# Fitting a helical minibinder to the ribonuclease VapC

A surface that mixes aromatic rings with charges poses a chemical problem: a binder has to cover the rings without stranding the polar groups beside them. This site on the bacterial ribonuclease VapC set tryptophan and tyrosines among acidic and basic side chains, and the starting binder met it with two helices.

Target sequence: MIGLDTNVLARYYVADTADAESARQREAARRLIDSGAPLAVSKTALLELEWVMRGYYEFDPGRILRALRHLLALPYVEIEDRAAVEAALSHYESGLDFADAMHHAAYRQCRAMATFDDRRFARRAKRMGLTPPVVQPT

Starting binder: ESEAERLIRRFRRFDREFRRRFRDLLELAAAVARAGSSSESDRLLRWIRRQMRSLLSLFGFVVRDFRRELRRIRRAQ

Computed backbone of the complex, before any changes:
Amino acid sequence: MIGLDTNVLARYYVADTADAESARQREAARRLIDSGAPLAVSKTALLELEWVMRGYYEFDPGRILRALRHLLALPYVEIEDRAAVEAALSHYESGLDFADAMHHAAYRQCRAMATFDDRRFARRAKRMGLTPPVVQPT
Amino acid sequence: ESEAERLIRRFRRFDREFRRRFRDLLELAAAVARAGSSSESDRLLRWIRRQMRSLLSLFGFVVRDFRRELRRIRRAQ
């Protein structure tokens, strides 16, 4: 079982025309990920991958979602807490910030998720009908 | 906005978020250290170290990408 670091995933999913080193790294990442060897991807790596694609490469959410779904569909890839990640991807597709979606999905078995976070997250969760409901302590 | 200016703006945004995340880990490490020495605190400090190493690896990746792209843009001029 080989764990994938975020930079290996980034080489795989972000096309790069720069230089020979990045081309070698991209080919090495492709060989590893396409090899069929047992691979592991953590929730941290998924969060970091989405962050770098959105925050640095400025990919739109649709492109990011396609990359994340492709990764989850690869044979021999074990995703940490796959059920939560799949739920988070559905909410991300509906417009929820990915970090918020991943955080909320971790509480999917709870009666509610309590937060002091900004009204934007709580309001969006209510509009989307998320379960468990997101509530603000009073 | 020129291509170079867009690239620098993207990097600055990433850099700000990296610094915030790294500082948060440093503050957590300081809090664990103040709580005293135990096997639990040692385990948490090792976990924090791993997270910091992951962030530094990602930052290095982005810095190398930034340098390559900046060279490409300058050559096209």
């Amino acid at each position: 079982m080989i764990g994938l670091d975020t930079n290996v995933l980034a080489r795989y999913y972000v096309a790069d025309t720069a230089d020979a080193e990045s081309a070698r790294q991209r080919e090495a990442a492709r060989r590893l990920i396409d090899s069929g060897a047992p691979l592991a991807v953590s929730k941290t790596a998924l969060l970091e991958l989405e962050w770098v694609m959105r925050g640095y490469y400025e990919f739109d959410p649709g492109r990011i979602l396609r990359a994340l779904r492709h990764l989850l569909a690869l044979p021999y890839v074990e995703i940490e807490d796959r059920a939560a990640v799949e739920a988070a991807l559905s909410h991300y597709e509906s417009g929820l910030d990915f970090a918020d979606a991943m955080h909320h999905a971790a509480y999917r078995q709870c009666r509610a998720m309590a937060t002091f976070d900004d009204r934007r997250f709580a309001r969006r969760a209510k509009r989307m009908g998320l379960t468990p409901p997101v509530v603000q302590p009073t | 906005e020129s291509e170079a200016e867009r690239l620098i703006r993207r990097f600055r945004r990433f850099d700000r978020e990296f610094r915030r995340r790294f500082r948060d880990l440093l503050e957590l490490a300081a809090a664990v250290a103040r709580a005293g020495s135990s096997s639990e605190s040692d385990r948490l400090l090792r976990w924090i170290r791993r997270q910091m190493r992951s962030l530094l690896s990602l930052f290095g990746f982005v810095v190398r990408d930034f340098r390559r792209e900046l060279r490409r843009i300058r050559r096209a001029q």

All structures and outcomes here were computed, so even plausible effects on binding remain unmeasured predictions. Each round made its replacements in the running best and was compared with it.

## Round 1: asparagine in place of Gln51

Gln51, on the binder's second helix, only grazed the target's Thr44. The replacement made no appreciable predicted difference and was not kept. The shorter asparagine found no steady partner, but there had probably been little to lose.

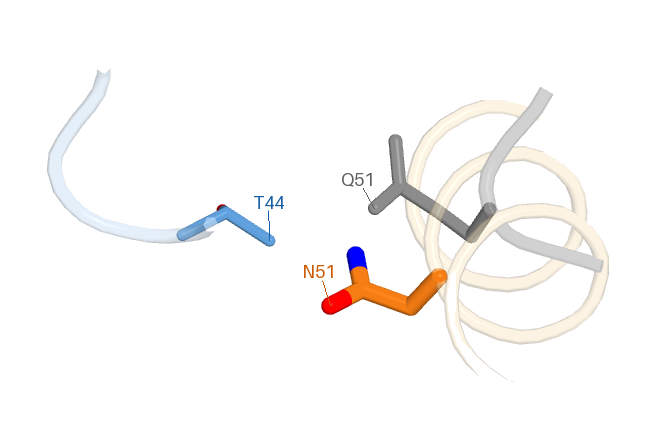
Asparagine (orange) in place of the binder's Gln51 (gray), with the target's Thr44 (blue). Dashes in these pictures mark polar contacts in a single prediction; the description keeps to bonds found in a majority of the models.

## Round 2: lysine in place of Asp65

The binder's Asp65, on the second helix, lay against the target's Tyr56 and Tyr57 and hydrogen-bonded to both, despite the like charge of the target's Asp16 nearby. Lysine brought a large predicted loss and was dropped. No reliable pose emerged. Removing a hydrogen-bond acceptor and putting positive charge near the target's Arg11 may have outweighed any relief from repulsion.

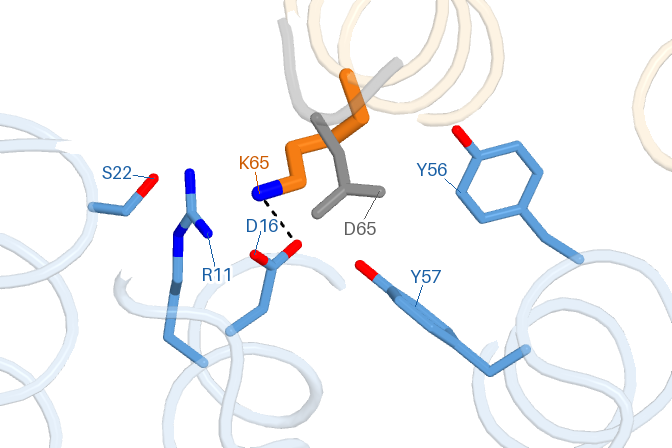
Lysine in place of Asp65, with the target's Arg11, Asp16, Ser22, Tyr56 and Tyr57.

## Round 3: proline in place of Arg21

Arg21, on the binder's first helix, rested against the target's Trp51. This variant badly underperformed in silico and was discarded. It could not be placed confidently on the target. Proline lacks a backbone NH, so it likely disturbed the helix as well as removing the side chain that covered the ring.

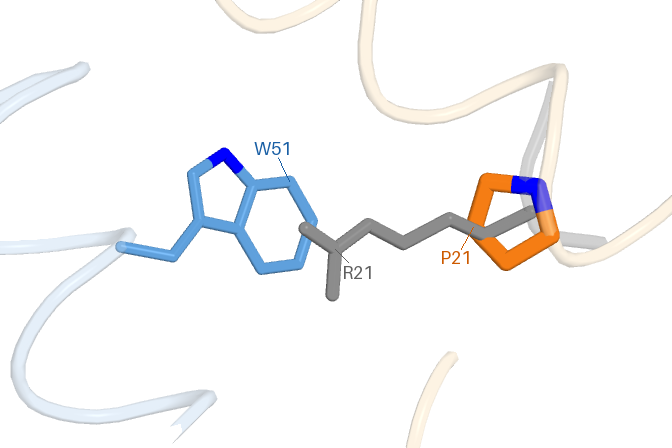
Proline in place of Arg21, laid onto the earlier pose, with the target's Trp51.

## Round 4: threonine in place of Leu58

On the binder's second helix, Leu58 nestled against the target's Thr6, Glu48 and Trp51. Threonine gave a predicted gain and became part of the running best. It still leaned on Glu48 and Trp51 and now hydrogen-bonded to Glu48, as did the backbone of the binder's Leu55. A hydroxyl probably suited that carboxylate better than pure hydrocarbon had.

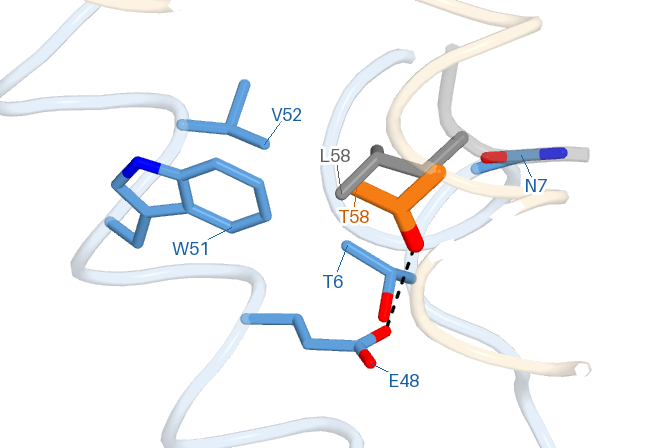
Threonine in place of Leu58, with the target's Thr6, Asn7, Glu48, Trp51 and Val52.

## Round 5: tryptophan in place of Phe22

The binder's Phe22, on the first helix, had no lasting contact with the target. The prediction hardly moved, and phenylalanine stayed. The larger ring did not engage the target either.

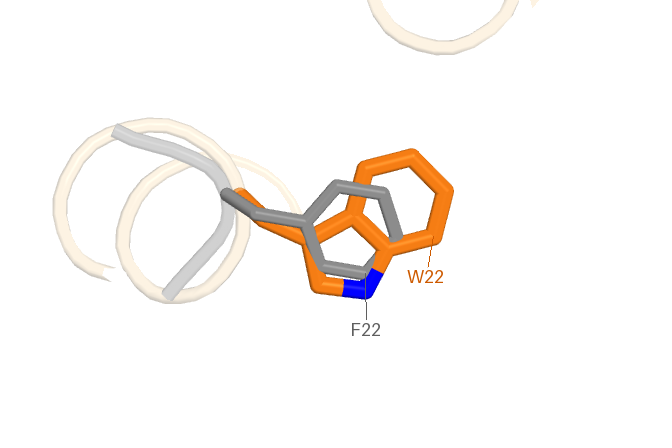
Tryptophan in place of Phe22, with no target residue close enough to draw.

## Round 6: tyrosine in place of Arg13

From the binder's first helix, Arg13 formed a salt bridge with the target's Glu58. The tyrosine variant underperformed in silico and was set aside. Tyrosine hydrogen-bonded to the target's Arg54 and lay against its Gly55, while the binder's Arg9 took over the bridge. A neutral ring may have been a poorer neighbour for that acidic loop residue.

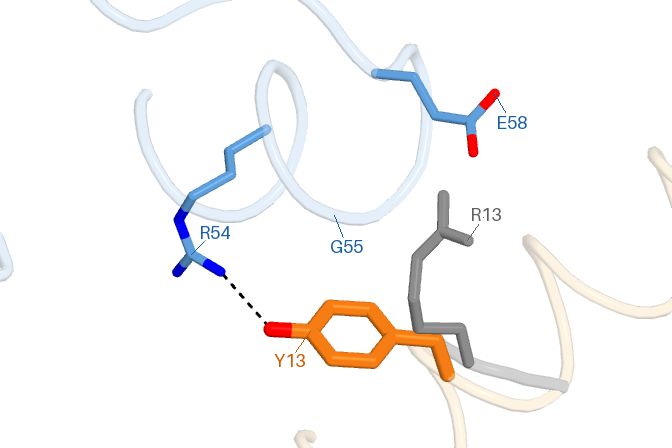
Tyrosine in place of Arg13, with the target's Arg54, Gly55 and Glu58.

## Round 7: serine in place of Glu17, tyrosine in place of Phe18, valine in place of Ile48

The binder's Glu17 and Phe18, on the first helix, both touched the target's Trp51, and Glu17 also paired with its Arg54. Ile48, on the binder's second helix, made no steady target contact. Together the replacements produced a large predicted gain, and all were carried forward.

Ser17 hydrogen-bonded to Trp51, Tyr18 stayed against the ring, and Val48 remained unengaged. The binder's Arg10 and Phe11 settled against the target's Tyr56, while its Asp65 left Tyr56 and formed a salt bridge with the target's Arg11. A better fit around the tryptophan could explain the gain, but no single replacement could be credited.

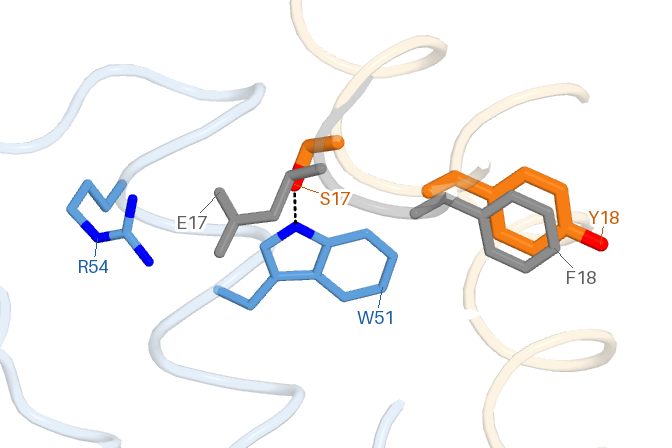
Serine in place of Glu17 and tyrosine in place of Phe18, with the target's Trp51 and Arg54.

## Round 8: methionine in place of Leu55

Leu55, on the binder's second helix, pressed against the target's Trp51 and made a backbone hydrogen bond to its Glu48. A large predicted loss followed, so leucine remained. Methionine kept the hydrogen bond but lost the ring, and the binder's Thr58 slipped off the target's Thr6. Leucine's branched shape probably fitted better than a longer, flexible chain.

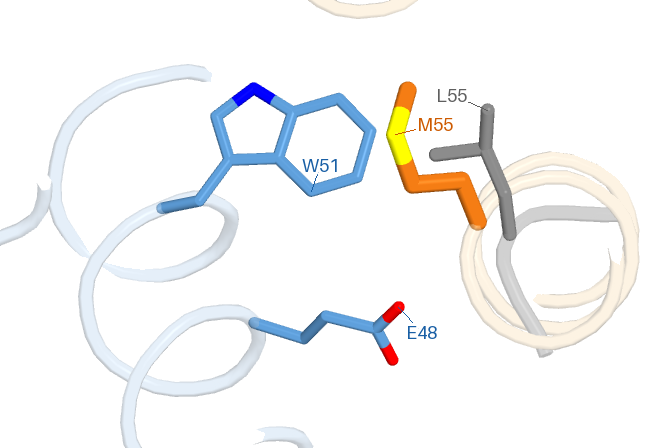
Methionine in place of Leu55, with the target's Glu48 and Trp51.

## Round 9: leucine in place of Arg13, threonine in place of Ser17, tyrosine in place of Arg64

The binder's Arg13 bridged to the target's Glu58, Ser17 hydrogen-bonded to the target's Trp51, and Arg64, on the second helix, just brushed the target's Asn7. In silico, the combination heavily underperformed the running best and was abandoned. It yielded no trustworthy pose. Losing the charge at position 13 may have contributed, as in round 6, but the effects could not be separated.

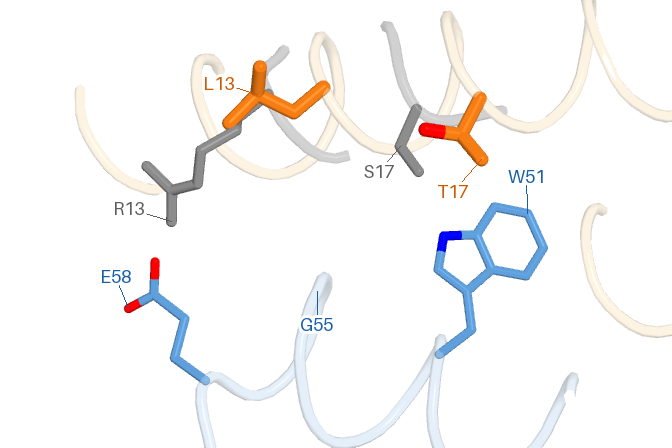
Threonine in place of Ser17 and leucine in place of Arg13, with the target's Trp51, Gly55 and Glu58.

## Round 10: arginine in place of Val63

Val63, on the binder's second helix, had no steady partner on the target. The arginine variant outperformed the running best in silico and succeeded it. Arginine found no partner either, so contacts did not explain the gain. Its greater helix propensity might have helped.

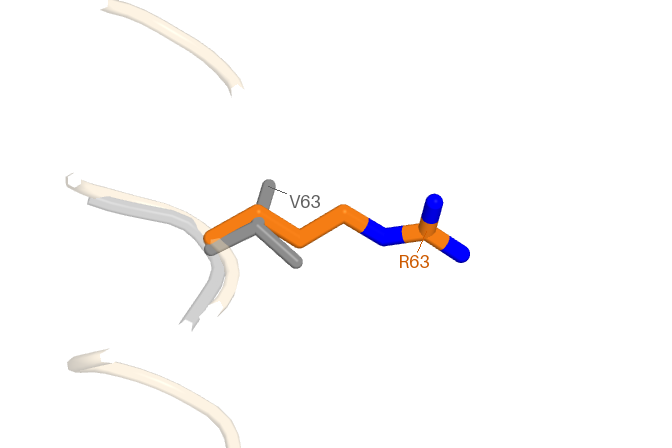
Arginine in place of Val63, with no target residue close enough to draw.

## Round 11: methionine in place of Glu1

Glu1, in the loop that began the binder, did not engage the target. The predicted result was a tie, and glutamate was retained. Methionine likewise stayed clear of the interface.

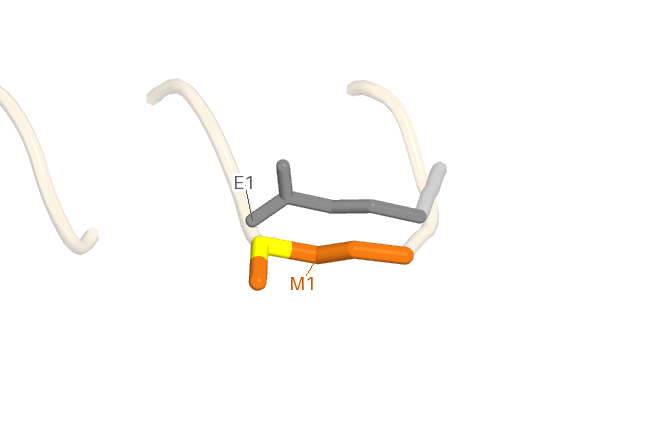
Methionine in place of Glu1, with no target residue close enough to draw.

## Round 12: alanine in place of Arg9, asparagine in place of Phe61, serine in place of Gln77

Phe61, on the binder's second helix, covered the target's Asn7, Ala10 and Arg11. Arg9, on the first helix, and the terminal Gln77 had no steady target contacts. With neither a predicted gain nor a loss, the running best stood.

Asn61 touched Asn7 and hydrogen-bonded to Arg11, while Ala9 and Ser77 stayed unengaged. The binder's Arg13 lost its salt bridge, suggesting that this bridge alone did not account for the value of arginine there.

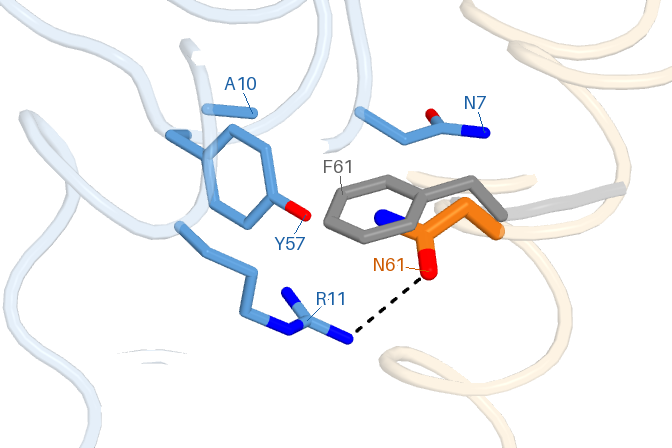
Asparagine in place of Phe61, with the target's Asn7, Ala10, Arg11 and Tyr57.

## Round 13: alanine in place of Arg9, glycine in place of Arg23, asparagine in place of Phe61

Like Arg9, the binder's Arg23 sat on the first helix without a target partner, while Phe61 covered the same patch as before. This set came out level in silico and was not adopted. Ala9 and Gly23 made no steady target contacts, and Asn61 again hydrogen-bonded to the target's Arg11.

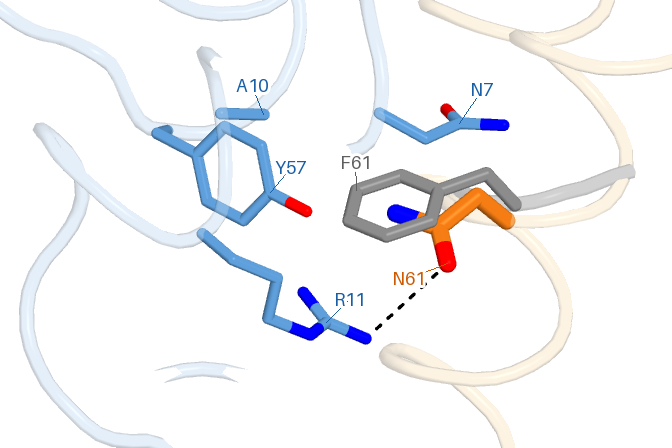
Asparagine in place of Phe61 in this variant, with the target's Asn7, Ala10, Arg11 and Tyr57.

## Round 14: asparagine in place of Phe61

Here the binder's Phe61, lying over the target's Asn7, Ala10 and Arg11, was replaced on its own. Predicted binding was essentially unchanged, and phenylalanine stayed. As in both combinations, asparagine gave up Ala10 but bonded to Arg11, and the backbone of the binder's Ser57 bonded to Asn7. Hydrogen bonding apparently made up for the lost ring.

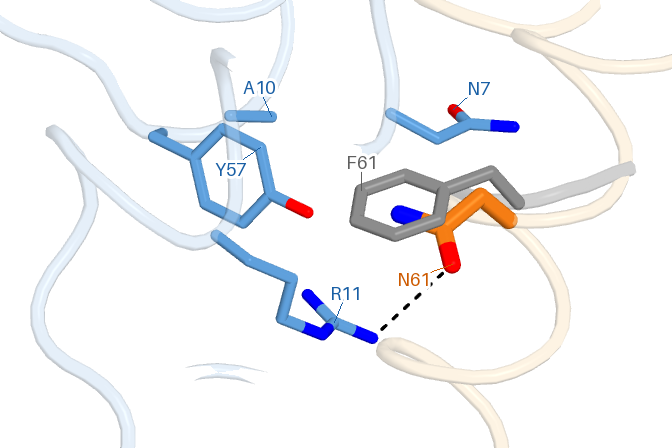
Asparagine alone in place of Phe61, with the target's Asn7, Ala10, Arg11 and Tyr57.

## Round 15: glutamate in place of Arg12

The binder's Arg12, on the first helix, held no steady contact with the target. Reversing its charge was neutral in silico, and the replacement was left behind. Glutamate was equally uninvolved, which probably explained the tolerance.

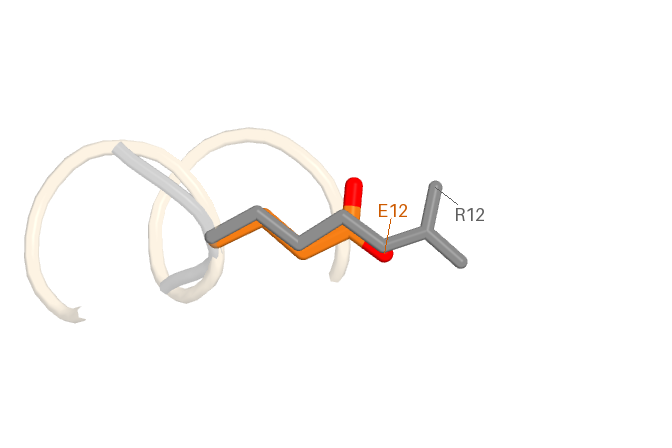
Glutamate in place of Arg12, with no target residue close enough to draw.

## Round 16: tyrosine in place of Arg21, methionine in place of Leu55, isoleucine in place of Phe61

The binder's Arg21 and Leu55 both touched the target's Trp51. Arg21 also sat near the like-charged target Arg54, Leu55 bonded through its backbone to the target's Glu48, and Phe61 covered the target's Asn7, Ala10 and Arg11. The predicted loss was large, and none of the replacements was kept.

Tyr21 and Met55 both reached Trp51, but the binder's Phe14, Ser17 and Thr58 lost it. Met55 also lost the bond to Glu48, and Ile61 missed Ala10. Methionine was a suspect after round 8, though its companions may have shared the blame.

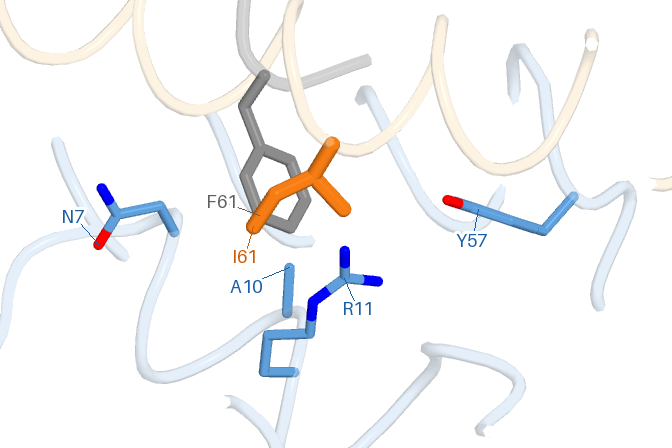
Isoleucine in place of Phe61, with the target's Asn7, Ala10, Arg11 and Tyr57.

## The resulting design

The overall best came from round 10 and carried Ser17, Tyr18, Val48, Thr58 and Arg63. It far outperformed the starting binder in silico, with a confidently predicted interface.

Final binder: ESEAERLIRRFRRFDRSYRRRFRDLLELAAAVARAGSSSESDRLLRWVRRQMRSLLSTFGFVRRDFRRELRRIRRAQ

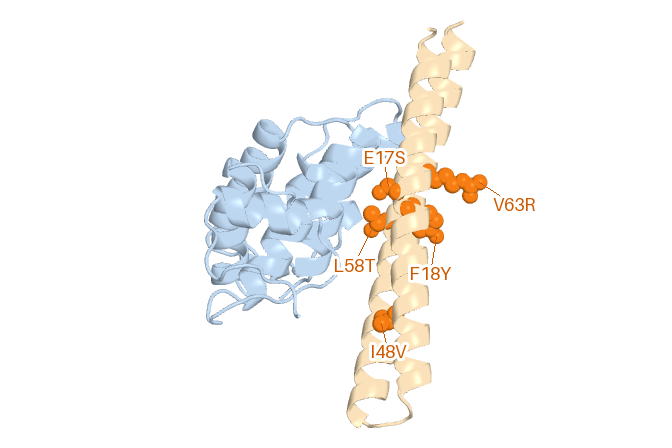
The whole final complex, with the target pale blue, the binder pale orange and the side chains that differ from the start as orange spheres.

## What this target wanted from a binder

The predictions favored a snug enclosure of the target's Trp51: aromatic rings at binder positions 14 and 18, arginine at 21, leucine at 55, and a small hydrogen-bonding serine at 17, although Ser17 and Tyr18 were only supported as part of a group. The binder's Leu7, Phe11, Phe14, Val62 and Phe66 supplied hydrophobic cover for the target's Tyr56.

Around those rings, the models favored matched polar partners. Hydroxyls at binder positions 54 and 58 met the target's Glu48, arginines at 10 and 13 met its Glu58, aspartate at 65 met its Arg11 and Tyr57, and arginine at 68 met its Asp19 and Ser22. Binder position 61 accepted phenylalanine or asparagine, and arginine was preferred at 63 without any steady contact.

The predictions argued against proline at binder position 21, methionine at 55, lysine at 65 and tyrosine at 13. Apart from position 63, replacements made only at residues without steady target contacts changed little.